Tuning a nanobody against an alphaproteobacterial DNA-binding protein

The starting design was a 123-residue nanobody that had no well-defined way of sitting on its target, a DNA-binding protein from Alphaproteobacteria (possibly just one domain of it). However believable they sound, all the structures and binding effects here were computed, not measured.

Target sequence: MMKLRTAAQYCDLAPANFMREVAAGRLSLPVQLGGDDHWDREALDLDLSRLSGAVDDWRKDQPGLAAA

Starting nanobody: QVQLQESGGGLVQAGGSLRLSCTASGRTSDIQTAGWFRQAPGKDREFVAAILLRYGVSDNAGSVKGRFTISRDNAKNTVYLQMNSLKPEDTAVYYCAAAVPNSRGGPEGYGYWGQGTQVTVSS

Structure prediction before any mutation:
């Protein structure tokens, strides 16, 4: 679990840009731990893999509005 | 247990403005992110804008940057989308969406959705 600065650094983003990606829903939301927001590294790894196109297939990346 | 209700949609001529509202009820203290998506007929759902309610940090899709502004009123449990300089291609059903703790990233991270409000921009 990583606080904001560490989580942003892990993704190689400035903290403001990291938070924008979280707001956009491209990166996972934090959980509250000890009164502060913390990000799970494995959740961020999955987010980054999805964004980088490592599993890029339009059928794999597009769950459809009807499925939601 | 969160319910979202959109309002403010309608018909407007190109270049005009509309303000959409999304009011949350239920366990609203769990909401971390609120946002707007839109879906035009025959197209996939598209991210429009979102805001982190605790931080006030927002993001807009590139297609609406500079024209749409998302804001919040935490006292009213309401999020707004101010839509300026509207174009016919902005015509869509606009959905309010909310994400809670432990939500995954990506579109699936939004677990709560409103019914949608129609915005139609005539030229």
């Amino acid at each position: 679990m990583m606080k904001l600065r560490t989580a942003a650094q892990y993704c190689d983003l400035a903290p403001a840009n990291f938070m924008r990606e979280v707001a956009a829903g491209r990166l996972s939301l934090p959980v509250q731990l000890g009164g502060d927001d913390h990000w799970d590294r494995e959740a961020l790894d999955l987010d980054l893999s999805r964004l980088s196109g490592a599993v890029d297939d339009w059928r794999k990346d597009q769950p459809g509005l009807a499925a939601a | 247990q969160v319910q979202l209700q959109e309002s403010g949609g309608g018909l407007v001529q190109a270049g005009g403005s509309l303000r959409l509202s999304c009011t949350a009820s239920g366990r609203t203290s769990d909401i971390q992110t609120a946002g707007w998506f839109r879906q035009a007929p025959g197209k996939d759902r598209e991210f429009v804008a979102a805001i982190l309610l605790r931080y006030g940090v927002s993001d807009n899709a590139g297609s609406v940057k500079g024209r749409f502004t998302i804001s919040r009123d935490n006292a009213k449990n309401t999020v707004y989308l101010q839509m300026n300089s509207l174009k016919p291609e902005d015509t869509a059903v606009y959905y309010c969406a909310a994400a809670v703790p432990n939500s995954r990233g990506g579109p699936e991270g939004y677990g709560y959705w409103g019914q949608g409000t129609q915005v139609t921009v005539s030229s």

Numbering runs sequentially along each chain, with no antibody scheme. Each candidate was built from, and compared with, the best design so far, which I'll call the template. All replacements were in the nanobody.

S103D vs. the starting template: equivalent in predicted binding. This put a negative charge in CDR3, but neither version settled into a reliable position on the target, so there were no contacts to compare. The serine stayed.

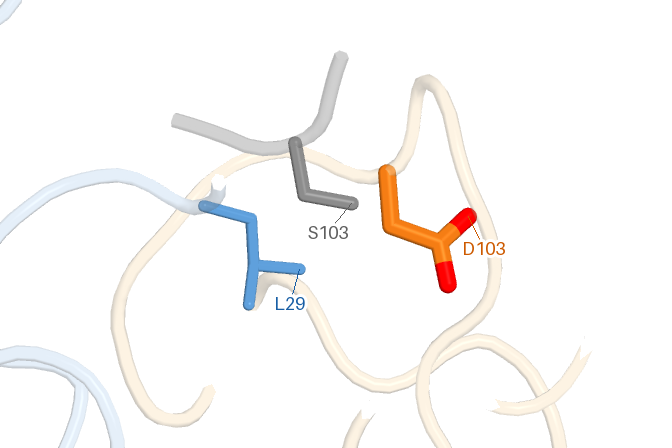
S103D near target Leu29, with the old side chain gray, the new one orange and the target blue. Throughout, dashed lines are the polar contacts of just the one model drawn; the text counts only contacts that most of the models share.

Per the run, G105A appeared to be neutral for predicted binding. A methyl group narrows the shapes a loop can take, yet with alanine at this CDR3 position the nanobody's placement remained uncertain. The template was unchanged.

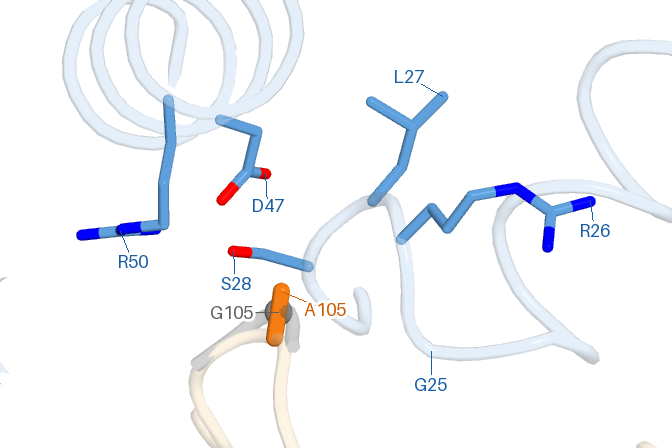
G105A with target Gly25 through Ser28, Asp47 and Arg50.

The way I read the prediction, G111A was a non-event for binding. The same small addition near the end of CDR3 also left the binding mode unresolved, and it wasn't kept.

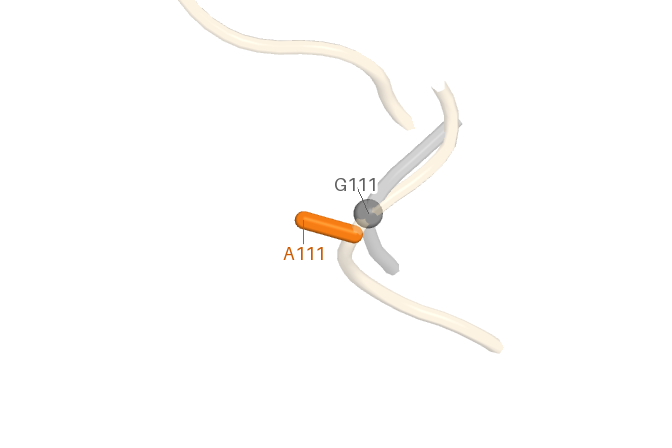
G111A, with no target residue near enough to draw.

For the Q32F candidate, binding was expected to be far stronger than the template's. With the polar CDR1 glutamine replaced, the nanobody took up a definite position, and Phe32 rested against Leu29 and Pro30 in a target loop. Those nonpolar side chains suit an aromatic ring, which probably supplied a hydrophobic anchor. This became the template.

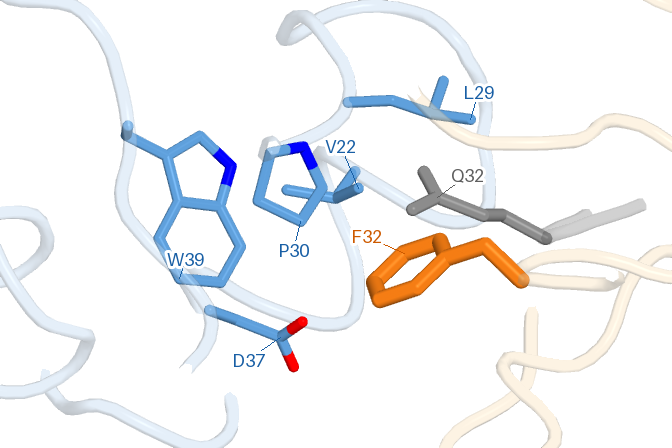
Q32F with target Val22, Leu29, Pro30, Asp37 and Trp39.

When P107T was applied, binding was predicted to persist about unchanged. Pro107 in CDR3 had only grazed target Gly25 and Arg26, and threonine found no lasting partner, so there was apparently little to lose. Proline stayed.

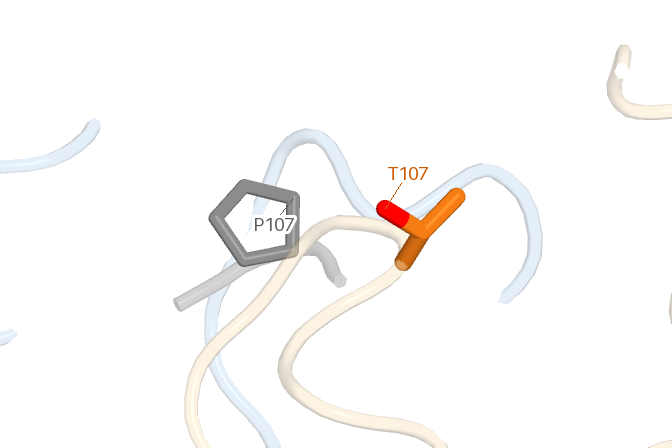
P107T, with the earlier nanobody overlaid on the candidate's pose.

A50Y, Y55M and D59K together vs. the template: far weaker in predicted binding. In the template's CDR2, Ala50 had brushed target Ala23, Tyr55 had leaned on target Met19 and hydrogen-bonded to target Asp37, and Asp59 had lain against target Ala23 and Ala24. The candidate couldn't be placed reliably and was dropped. Methionine lacks tyrosine's hydroxyl, and a ring at 50 may have crowded the target helix, but neither effect was isolated.

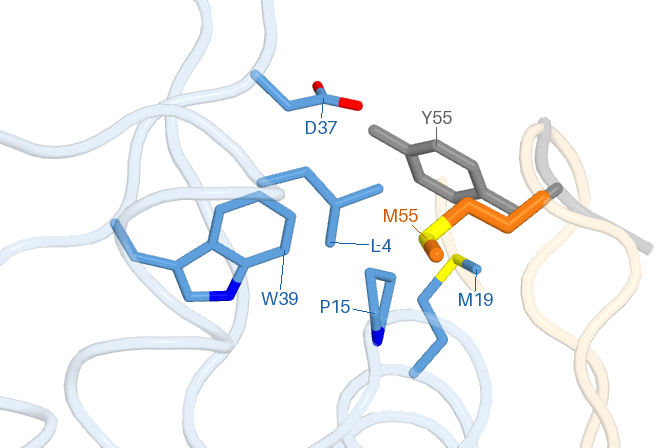
Y55M overlaid on the earlier pose, with target Met19, Asp37 and Trp39.

Per the run, D59K alone appeared to boost predicted binding. Lys59 kept the contact with target Ala23 and Ala24, though it brought a positive charge near target Arg26, so local electrostatics didn't explain the gain. The nanobody shifted, bringing its framework Phe37 against target Leu65 and its Phe47 against target Gly64 and Ala68. That extra packing may have been the benefit. D59K joined the template.

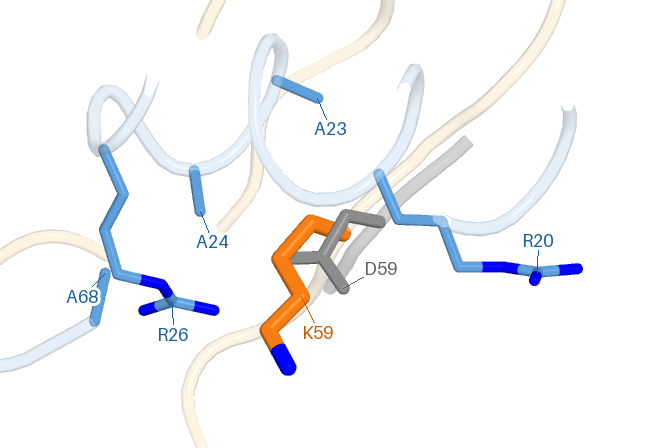
D59K with target Arg20, Ala23, Ala24, Arg26 and Ala68.

As I saw it, P107L made no real difference to modelled binding. Pro107 by then lay against target Trp58. Leucine kept that contact, reached target Leu27, Ser28, Asp47 and Arg50, and hydrogen-bonded through its backbone to that serine. The added contacts brought no clear advantage, and the template stood.

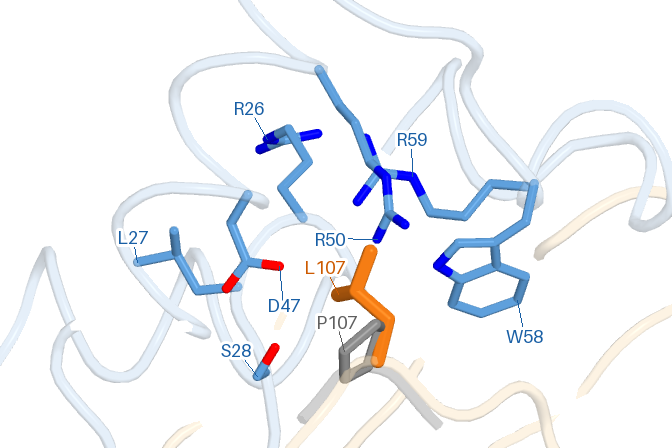
P107L with target Leu27, Ser28, Asp47, Arg50 and Trp58.

For the candidate with L52S, S103E and E108D, binding was expected to be far weaker than the template's. Leu52 in CDR2 had covered Met19, Val22 and Ala23 on the target helix, whereas serine reached only Met19. In CDR3, Glu103 lost serine's faint touch on target Val31, and the shorter Asp108 gave up glutamate's packing on target Leu29. The nanobody moved, gaining helix contacts through CDR1 but losing others, including Phe37 against target Leu65. I suspected the smaller hydrophobic footprint at 52, though any of the three could have contributed. None was kept.

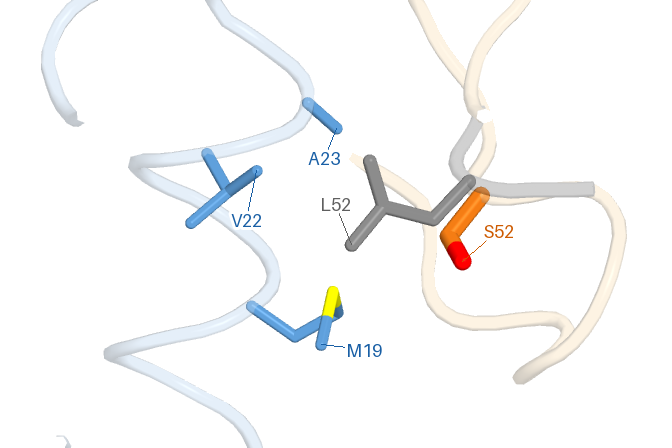
L52S with target Met19, Val22 and Ala23.

When N102G, G105A and P107M were applied, the hold on the target was predicted to strengthen greatly. Asn102 and Gly105 had only skimmed the target's Leu29 to Val31 stretch. In the shifted complex, Gly102 made a main-chain hydrogen bond with the backbone of target Pro30, while Ala105 nestled against target Arg26 and Leu27 and bonded through its backbone to target Ser28. Met107 traded proline's contact with target Trp58 for a backbone hydrogen bond to target Gln62.

The nanobody's Ser103 and Gly106 also paired with the target backbone, at Leu29 and Gly25 respectively. This close fit of loop against loop seemed to outweigh the packing lost by nanobody Phe37, Arg54 and Pro101. All three replacements entered the template, and none could be credited individually.

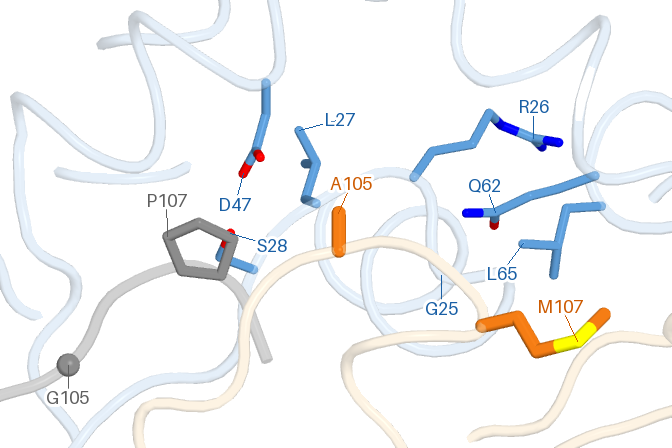
G105A and P107M with target Gly25 through Ser28 and Gln62, the earlier nanobody overlaid on the candidate's pose.

Y55N, P101K and G106L vs. the template: far weaker, by the computed comparison. Tyr55 had engaged target Met19 and Asp37, Pro101 had lightly touched target Pro30 and Val31, and Gly106 had bonded to the backbone of target Gly25. No dependable binding mode survived, and the candidate was discarded. Losing the aromatic ring and forcing leucine into a close backbone contact were both plausible causes.

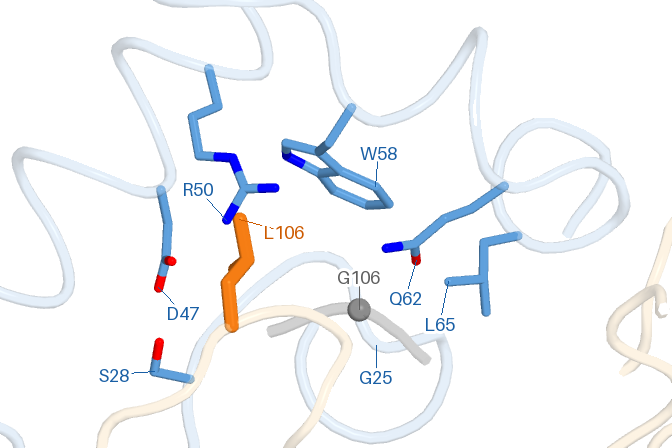
G106L overlaid on the earlier pose, with target Gly25, Trp58, Gln62 and Leu65.

Per the run, R54G, V100I and G106S appeared to compromise predicted binding severely. Arg54 in CDR2 had formed a salt bridge with target Asp37, Val100 had just reached target Leu29, and Gly106 had paired with target Gly25. Glycine can't supply that salt bridge, and serine may have disfavored the loop's shape at 106. With the candidate's placement uncertain, these remained guesses, and the template was retained.

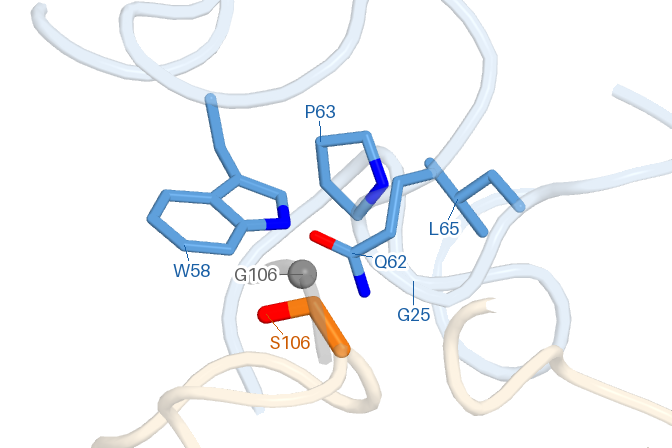
G106S with target Gly25, Trp58, Gln62, Pro63 and Leu65.

The way I saw it, combining F32K, K59D and A105G was a heavy loss for predicted binding. It put a charge where the ring had met target Leu29 and Pro30, restored aspartate beside target Ala23 and Ala24, and removed the methyl next to target Arg26 and Leu27. Three adopted replacements were thus lost at once, along with any well-defined position on the target. It went no further.

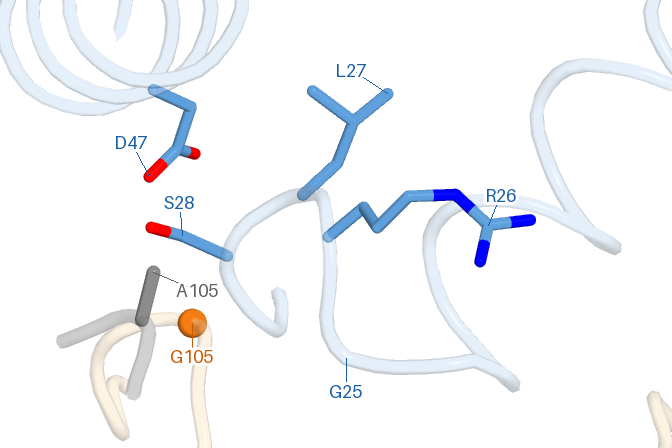
A105G with target Gly25 through Ser28 and Asp47.

For the candidate with F32H, A105Y and M107Q, expected binding was far below the template's. His32 still lay against target Leu29 and Pro30 and even added a hydrogen bond to target Asp37. But Tyr105 sat against target Arg50 and Trp58, away from alanine's site, and Gln107 lacked the bond to target Gln62. Nanobody Ser103 also let go of target Leu29. The bulky tyrosine may have displaced CDR3, and a new salt bridge from nanobody Arg54 to target Asp36 didn't rescue the candidate.

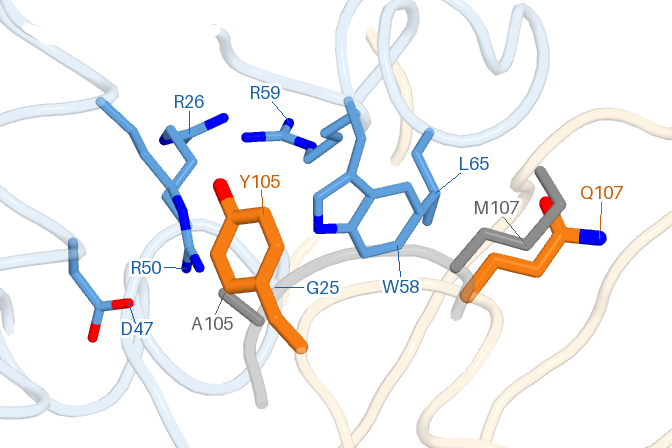
A105Y and M107Q with target Arg26, Asp47, Arg50 and Trp58.

When K59S was applied, modelled binding held about steady. Serine touched target Ala23 and Ala24 as lysine had, without the like charge near target Arg26. That suggested the earlier gain at 59 owed more to removing aspartate than to adding a positive charge. Lysine stayed in the template.

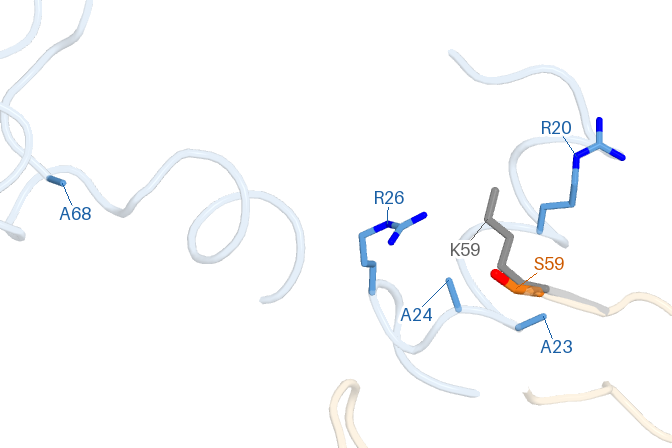
K59S with target Ala23, Ala24 and Arg26.

F32A vs. the template: weaker in predicted binding. Alanine scarcely reached target Leu29 and no longer met target Pro30, and nanobody Ser103 lost its own packing against that leucine. This single replacement supported the idea that the ring both covered the nonpolar patch and helped seat CDR3. Phenylalanine was retained.

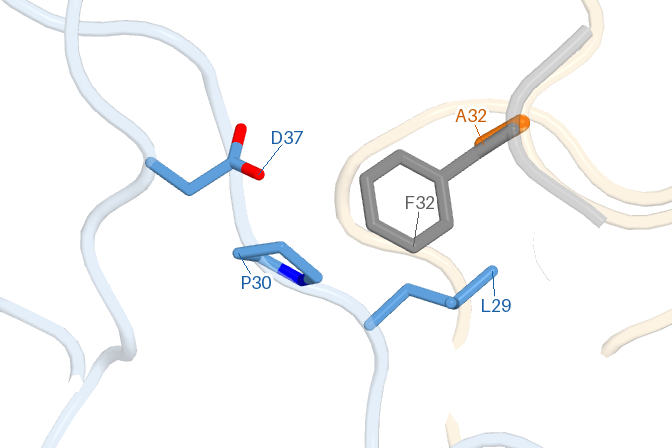
F32A with target Leu29, Pro30 and Asp37.

Per the run, L52W, Y55K and S103W appeared to undermine predicted binding badly. Large rings replaced Leu52, which had fitted against the target helix, and Ser103, which had hugged target Leu29, while lysine took away the ring lying on target Met19 and Asp37. Crowding was a reasonable suspect, but the candidate had no trustworthy placement to inspect and was set aside.

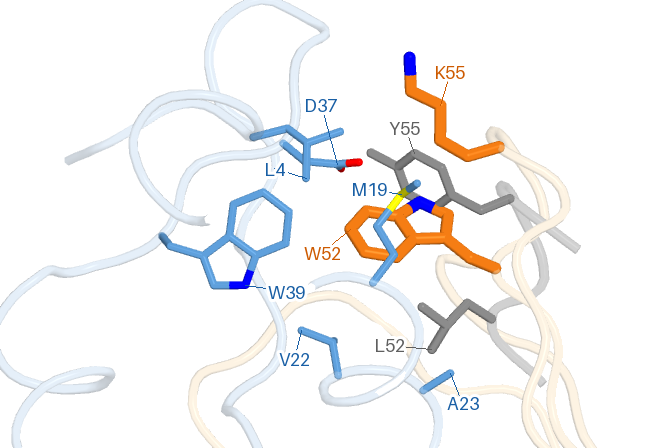
L52W and Y55K with target Met19, Val22, Ala23 and Asp37.

To my eye, S103Y was a large loss for computed binding. Serine had packed against target Leu29 and shared a backbone hydrogen bond with it, whereas tyrosine merely brushed target Ser28 and Leu29. The damage spread: nanobody Gly102 lost its bond with target Pro30, and Ala105 came off target Arg26 and Leu27, although Tyr55 picked up target Leu4. The ring probably kept the two loops from lying close together, and serine stayed.

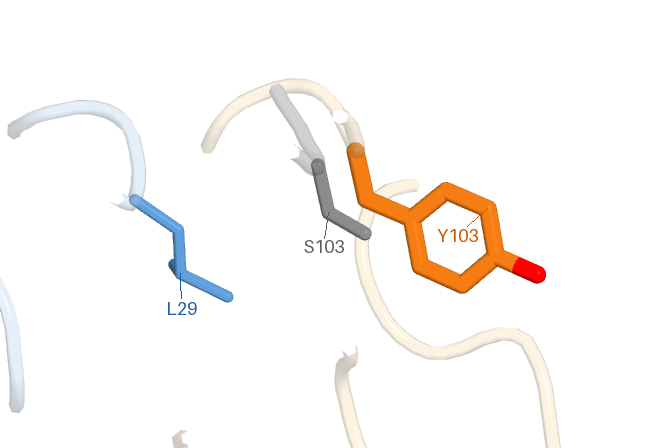
S103Y beside target Leu29.

The best design overall carried Q32F, D59K, N102G, G105A and P107M. It had a confidently modelled interface and was predicted to bind far better than the starting nanobody.

Final nanobody: QVQLQESGGGLVQAGGSLRLSCTASGRTSDIFTAGWFRQAPGKDREFVAAILLRYGVSKNAGSVKGRFTISRDNAKNTVYLQMNSLKPEDTAVYYCAAAVPGSRAGMEGYGYWGQGTQVTVSS

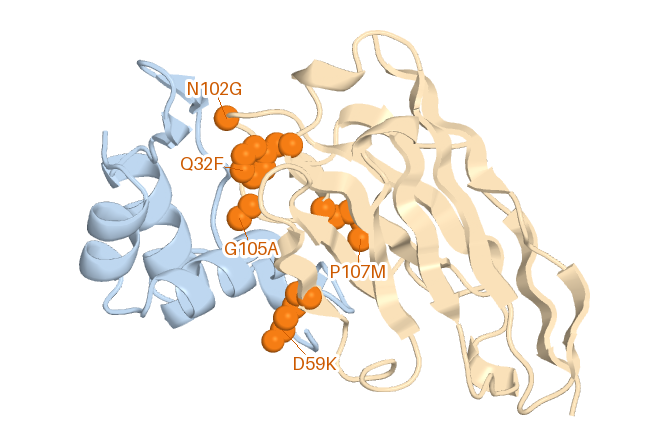
The final complex, with the target pale blue, the nanobody pale orange and side chains that differ from the start as orange spheres.

For this target, the predictions favored a nonpolar ring at nanobody position 32, covering target Leu29 and Pro30. They also favored small CDR3 residues (Gly102, Ser103, Ala105 and Gly106) whose backbone could hydrogen-bond along the target loop from Gly25 to Pro30. In CDR2, the preferred arrangement had Leu52, Tyr55 and Val57 against the target helix around Met19, with Arg54 and Tyr55 meeting target Asp37. Nanobody Arg104 and Glu108 added salt bridges to target Asp47 and Arg50 respectively, and framework Phe47 lay against the target's tail, though none of these supporting residues was tested alone.

Position 59 did about equally well with lysine or serine, and lysine beat aspartate, while 107 tolerated threonine and leucine in earlier templates. The predictions argued most directly against shrinking Phe32 to alanine or putting a bulky ring at 103. Less directly, through combined replacements, they argued against enlarging 105 or 106 and against disturbing Leu52, Arg54 or Tyr55.